# Interface substitutions in a nanobody designed against Cas2

The target is the CRISPR-associated endoribonuclease Cas2 from Desulfovibrionaceae.

Target sequence: MFMSKITRHLIAYDISCDKERYKVSKILEGFGFRVQESVFECDLTTQLKGRLIAKLEHLQIETGFVSIYPLGSHKPKDIGNAPPRINENYSFVI

Starting nanobody, numbered sequentially: DVQLQASGGGSVQAGGSLRLSCVASQNIDDFYFMGWYRQVPGSQRERVALISEDDATYAGSVEGRFTISRDNAKNSIYLQMNNLKPEDSAVYYCRAYYDGFYWGQGTQVTVSS

Here is the predicted structure of the unmutated complex.
Amino acid sequence: MFMSKITRHLIAYDISCDKERYKVSKILEGFGFRVQESVFECDLTTQLKGRLIAKLEHLQIETGFVSIYPLGSHKPKDIGNAPPRINENYSFVI
Amino acid sequence: DVQLQASGGGSVQAGGSLRLSCVASQNIDDFYFMGWYRQVPGSQRERVALISEDDATYAGSVEGRFTISRDNAKNSIYLQMNNLKPEDSAVYYCRAYYDGFYWGQGTQVTVSS
């Protein structure tokens, strides 16, 4: 097996219960960085992605959902005064 | 391709027990988690129990009555269902995550009063 590749993911959630939403955000803080109010970017290997999904599933969220979008090498185009993206020079703390 | 085969369903009186089995076509050591879901016609599938290497979690409605377990040597997970109630009647599905989500065929559980 060759070494797992790191792939950029966008993770967005729409959860109405404050307690459930807080738990999701705390898990995501361990895997990546918040880029908008309910949106994180996470650079994940296959193993990290599996661990993240398992943690989210164990929360048993009932008041919404979490969506995970692999971005690959694509970079967002920002309109408006978006803050600089640290990711391009960022070292991962995994 | 991951294939999951669920079995062990049947008819039982309220208060009875059943044990569901789900056999995977490959080594379940590779799965990040597996679990059981159930569905009553006209409703969405409901999460019943989930097991990973480090944890097992249960829906509130079954906690204390159902136990999920794994047997890596048999590439299987199980759901021991005790003190069954009529509201537990459903088709039960096994689910796993490896490189994507996989579903098994359902097994019918019917609990009569």
């Amino acid at each position: 097996m060759f070494m797992s590749k790191i792939t950029r993911h966008l993770i967005a959630y729409d959860i109405s219960c404050d307690k459930e939403r807080y738990k999701v955000s705390k898990i995501l803080e361990g895997f990546g960085f918040r880029v908008q109010e309910s949106v994180f970017e996470c650079d994940l290997t296959t193993q990290l992605k599996g661990r993240l999904i398992a943690k989210l599933e164990h929360l048993q969220i009932e008041t919404g959902f979490v969506s995970i979008y692999p971005l690959g090498s694509h970079k967002p185009k920002d309109i408006g005064n978006a803050p600089p993206r640290i990711n391009e020079n960022y070292s991962f703390v995994i | 391709d991951v294939q999951l085969q669920a079995s062990g369903g049947g008819s039982v009186q309220a208060g009875g027990s059943l044990r569901l089995s789900c056999v995977a076509s490959q080594n379940i050591d590779d799965f990040y988690f597996m679990g059981w879901y159930r569905q009553v016609p006209g409703s969405q599938r409901e999460r019943v129990a989930l097991i990973s290497e480090d944890d097992a979690t249960y829906a509130g409605s079954v906690e204390g009555r159902f136990t999920i377990s794994r047997d890596n040597a048999k590439n299987s997970i199980y759901l021991q269902m005790n003190n069954l109630k009529p509201e537990d009647s459903a088709v039960y599905y096994c689910r796993a995550y490896y490189d994507g989500f996989y579903w098994g065929q359902g097994t019918q559980v019917t609990v009569s009063s």

All structures and binding effects described here are computed predictions rather than measurements.

## 1. Mutant S52Q

In the starting design, the first baseline, Ser52 of CDR2 packs against target His58 and hydrogen-bonds to it. With glutamine here, predicted binding is weaker. The mutant has no reliable pose, so the cause is uncertain, but this contact may depend on serine's particular size and hydroxyl placement.

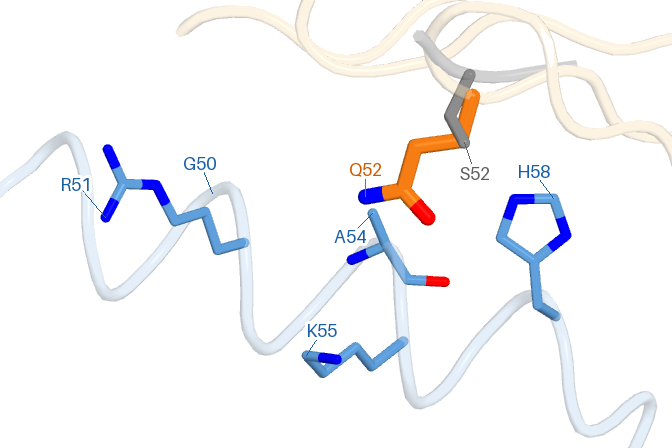
S52Q is overlaid on the baseline pose, with the old side chain gray, the new one orange, and target residues, including Ala54 and His58, blue. Only one of the repeated predictions is pictured each time, with dashes for its possible hydrogen bonds; the text follows the consensus of the predictions, so the two can differ.

## 2. Mutant Y32E/F101Y

Tyr32 of CDR1 rests on target Gln47 and Gly50, while Phe101 of CDR3 contacts target Ile53. The double mutant ranks worse and cannot be placed with confidence. A charge at position 32 may suit this helical surface poorly, although neither substitution is isolated.

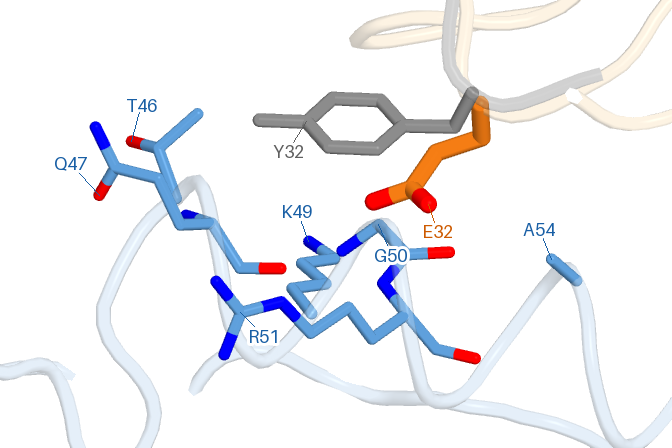
Y32E is overlaid on the baseline pose near target Gln47 and Gly50.

## 3. Mutant Y32K/L50A

Lysine replaces Tyr32, and alanine replaces Leu50, a CDR2 residue lying against target Glu57 and His58. Predicted affinity falls, and the binding mode becomes uncertain. Either the added charge or the loss of leucine's packing surface could be responsible.

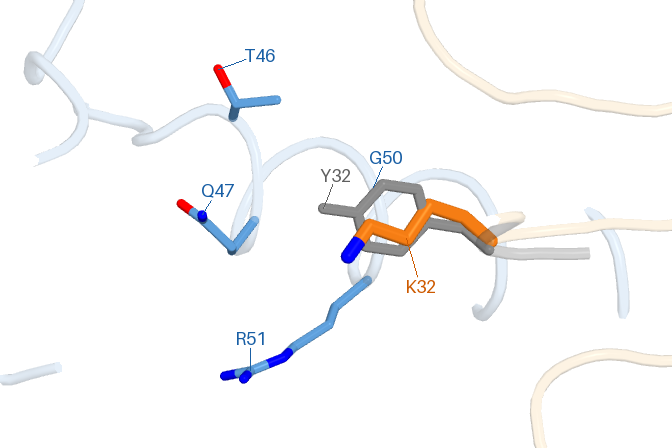
Y32K is superimposed on the baseline pose beside target Gln47, Gly50 and Arg51.

## 4. Mutant S52T/F101L

This mutant adds a methyl group to Ser52, at target His58, and removes the Phe101 ring from target Ile53. It is expected to be a weaker binder, and no dependable pose emerges. Threonine retains a hydroxyl, but its branch may crowd the site, or leucine may cover Ile53 less well.

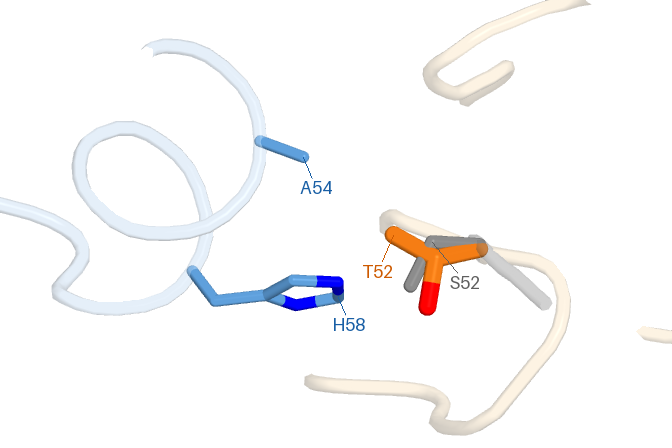
S52T is overlaid on the baseline pose with target Ala54 and His58.

## 5. Mutant L50H/Y97H

Histidines replace Leu50, which contacts target Glu57 and His58, and Tyr97 of CDR3, which contacts target Ile53. The pair is predicted to diminish binding. The new contacts are unresolved, but polar imidazole rings may be poor replacements for hydrophobic packing surfaces.

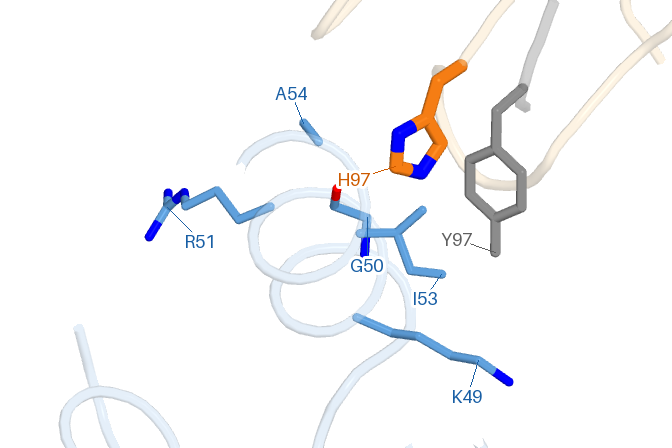
Y97H is shown near target Gly50, Ile53 and Ala54.

## 6. Mutant Y32L

Tyr32, against target Gln47 and Gly50, becomes leucine. Predicted binding is weaker, with no well-defined pose. Since leucine is neutral, charge cannot be the only difficulty at this position, and shape probably matters.

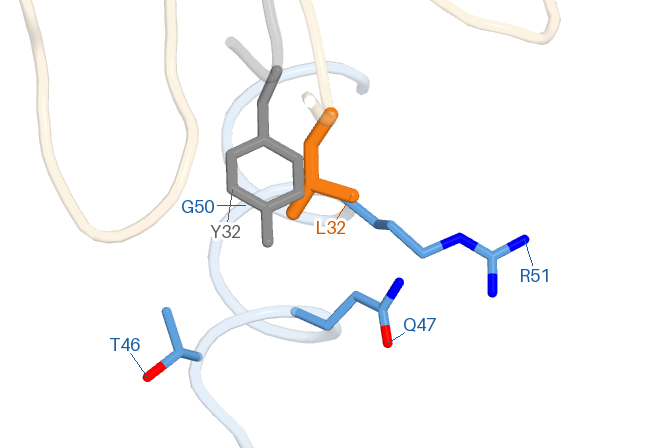
Y32L is shown beside target Gln47 and Gly50.

## 7. Mutant F33H

Phe33 of CDR1 lies across target Ile53, Ala54 and Glu57. The histidine mutant ranks worse. Its placement is uncertain, but the methyl group of Ala54 and the aliphatic stem of Glu57 plausibly prefer a nonpolar partner.

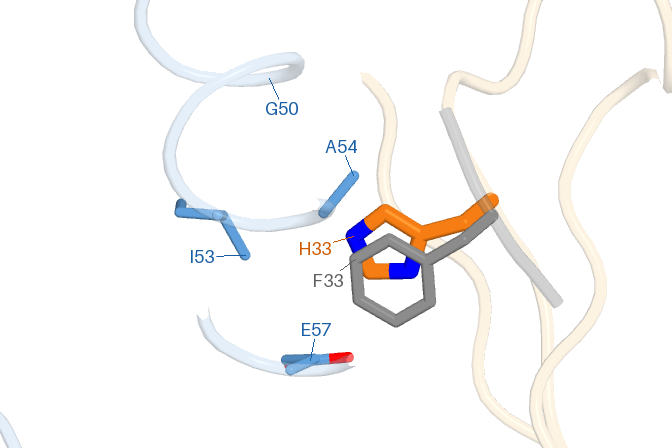
F33H is shown with target Ile53, Ala54 and Glu57.

## 8. Mutant Y32P/A56T

Proline replaces Tyr32 at target Gln47 and Gly50, and threonine replaces Ala56, a CDR2 residue that only grazes target His58. Predicted affinity rises, and this mutant becomes the baseline.

Pro32 keeps only the Gly50 contact, and Thr56 remains marginal. Proline's compact ring may fit closely against the helix where glycine leaves room, and its restricted backbone may steady CDR1. The gain cannot, however, be assigned to either substitution alone.

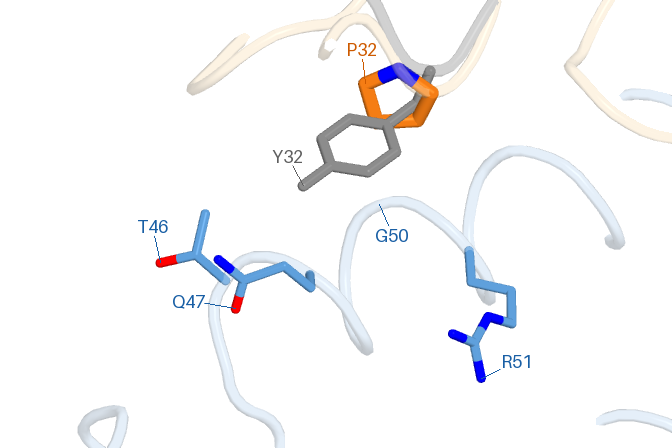
Y32P is shown near target Gln47 and Gly50.

## 9. Mutant S52H/D55L

Ser52 and Asp55 of CDR2 both touch target His58, the serine also forming a hydrogen bond. With histidine and leucine in their places, predicted binding is much weaker. No reliable pose remains, perhaps because the pair disrupts a close polar fit around His58.

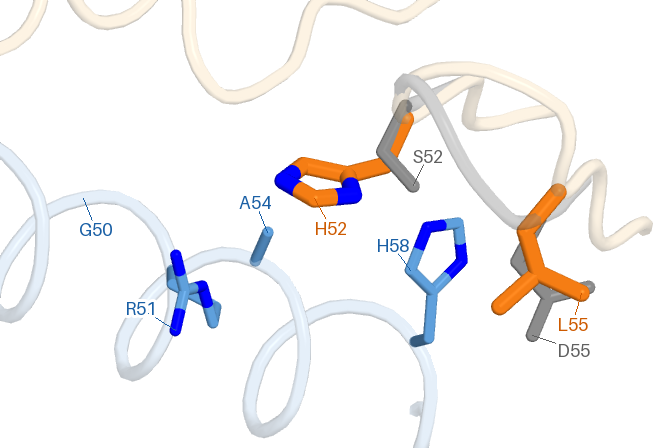
S52H and D55L are overlaid on the baseline pose near target Ala54 and His58.

## 10. Mutant F33W/Y97L

In the current baseline, Phe33 contacts target Ala54 and Glu57, and Tyr97 covers target Gly50 and Ile53. The double mutant ranks far worse and lacks a convincing pose. Tryptophan may be too large for its site, or leucine may fail to replace tyrosine's broad face.

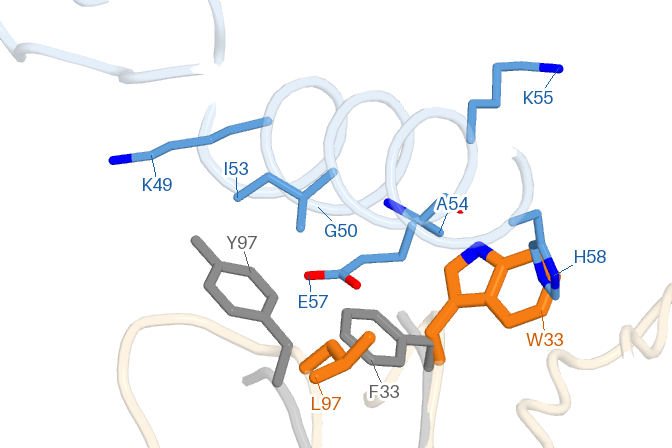
F33W and Y97L are superimposed on the baseline pose beside target Gly50, Ile53, Ala54 and Glu57.

## 11. Mutant S52A/D55Y

At target His58, Ser52 loses its hydrogen-bonding hydroxyl and Asp55 gives way to an aromatic residue. Predicted affinity falls sharply. The new contacts cannot be established, but the missing hydroxyl and the added bulk are both plausible causes.

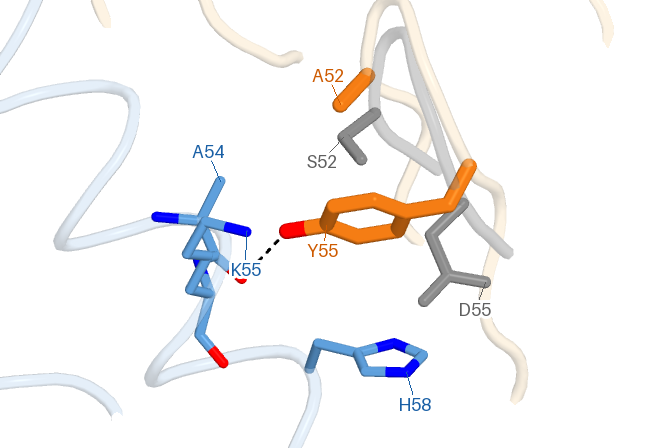
S52A and D55Y are shown with target Ala54, Lys55 and His58.

## 12. Mutant F101Y

Phe101, which rests on target Ile53, gains a hydroxyl. This substitution is predicted to boost binding and joins the baseline.

Tyr101 now lies against target Glu57 and hydrogen-bonds to it. Pairing a hydroxyl donor with a carboxylate probably explains the gain. The result also suggests that Y32E was the liability in mutant 2, although the baselines differ.

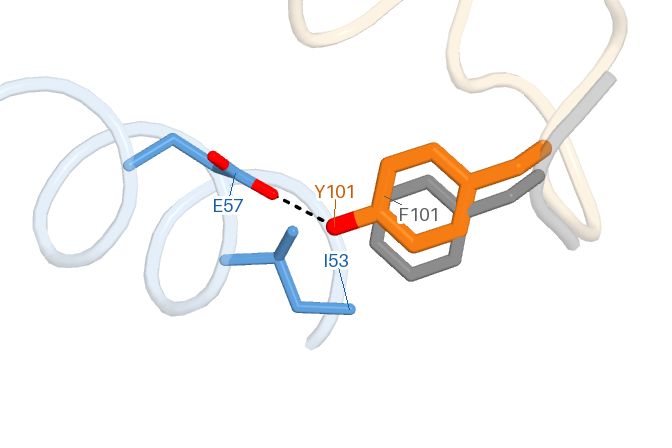
F101Y is shown with target Ile53 and Glu57.

## 13. Mutant Y98F/Y101W

Tyr98 of CDR3, which has no persistent target contact, becomes phenylalanine, and Tyr101, bonded to target Glu57, becomes tryptophan. The mutant is expected to be a much weaker binder.

Trp101 touches target Ile53 and Glu57 but makes no hydrogen bond. Extra packing apparently does not compensate for that loss, though Y98F may also affect the loop indirectly.

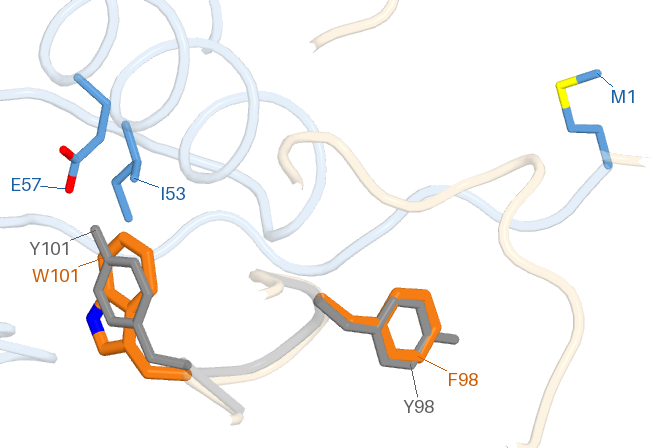
Y98F and Y101W are shown with target Met1, Ile53 and Glu57.

## 14. Mutant F33L/G100D

Leucine replaces Phe33 at target Ala54 and Glu57, and aspartate replaces Gly100, a CDR3 residue without lasting target contact. Predicted binding is stronger, and both substitutions enter the baseline.

Leu33 keeps the same partners and Asp100 gains none, so the contacts do not explain the result. Leucine might fit more comfortably, or replacing glycine might limit loop flexibility.

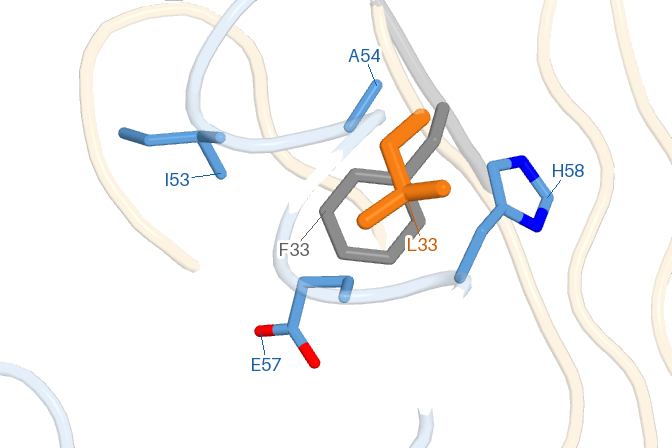
F33L is shown near target Ala54 and Glu57.

## 15. Mutant L33F/Y58V

Leu33, against target Ala54 and Glu57, reverts to phenylalanine. Valine replaces Tyr58 of CDR2, whose backbone hydrogen-bonds to target Gln60. The mutant ranks worse.

Val58 preserves the backbone bond, whereas Phe33 touches only Glu57. Losing the Ala54 contact is consistent with leucine fitting better, but an effect of Y58V cannot be excluded.

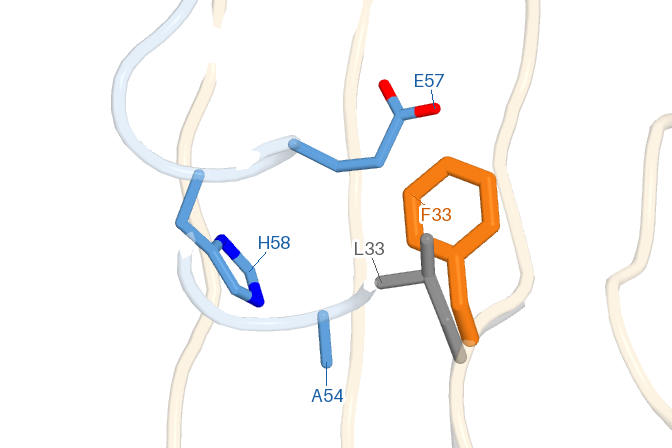
L33F is shown with target Ala54, Glu57 and His58.

## 16. Mutant S52F/R95Y

Ser52 hydrogen-bonds to target His58, and Arg95 of CDR3 forms a salt bridge with target Glu57. Making both aromatic is predicted to diminish binding greatly, and no trustworthy pose results. Phenylalanine lacks the hydroxyl and tyrosine lacks the positive charge, so either loss could contribute.

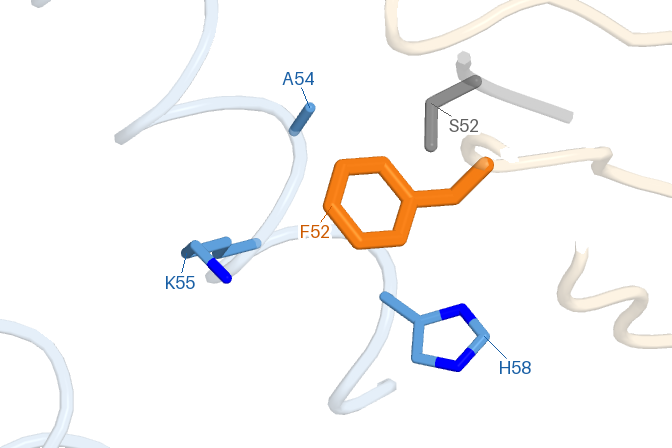
S52F is overlaid on the baseline pose near target Ala54, Lys55 and His58.

## The final design and what the target favors

The best design is mutant 14, which carries Y32P, F33L, A56T, G100D and F101Y. It ranks far better than the starting nanobody, and its interface is predicted with moderate confidence.

Final sequence: DVQLQASGGGSVQAGGSLRLSCVASQNIDDFPLMGWYRQVPGSQRERVALISEDDTTYAGSVEGRFTISRDNAKNSIYLQMNNLKPEDSAVYYCRAYYDDYYWGQGTQVTVSS

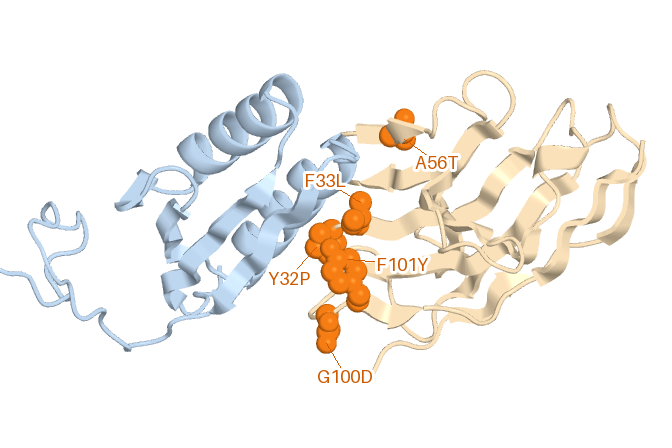
The final complex shows Cas2 in pale blue and the nanobody in pale orange, with substituted side chains as orange spheres.

The predictions favor a binder that covers the target helix from Gly50 to His58 with compact packing and well-placed polar groups. Binder Pro32 meets target Gly50, aromatic Tyr97 spans target Gly50 and Ile53, and medium-sized, nonpolar Leu33 covers target Ala54 and Glu57.

Target Glu57 is best served by a positive charge from binder Arg95 and a hydroxyl from binder Tyr101, the only gain isolated by a single substitution. Target His58 receives hydrogen bonds from the small hydroxyl residues Ser52 and Thr57 of the binder, with Leu50 and Asp55 packed alongside. Target Gln60 meets the binder's framework Arg47 and the backbone of Tyr58.

The predictions discourage replacing binder Ser52, or placing leucine at 32 or histidine at 33. On the less direct evidence of paired substitutions, they also disfavor charges at 32, tryptophan at 33 or 101, large hydrophobic residues at 55, and the loss of Leu50, Arg95 or Tyr97.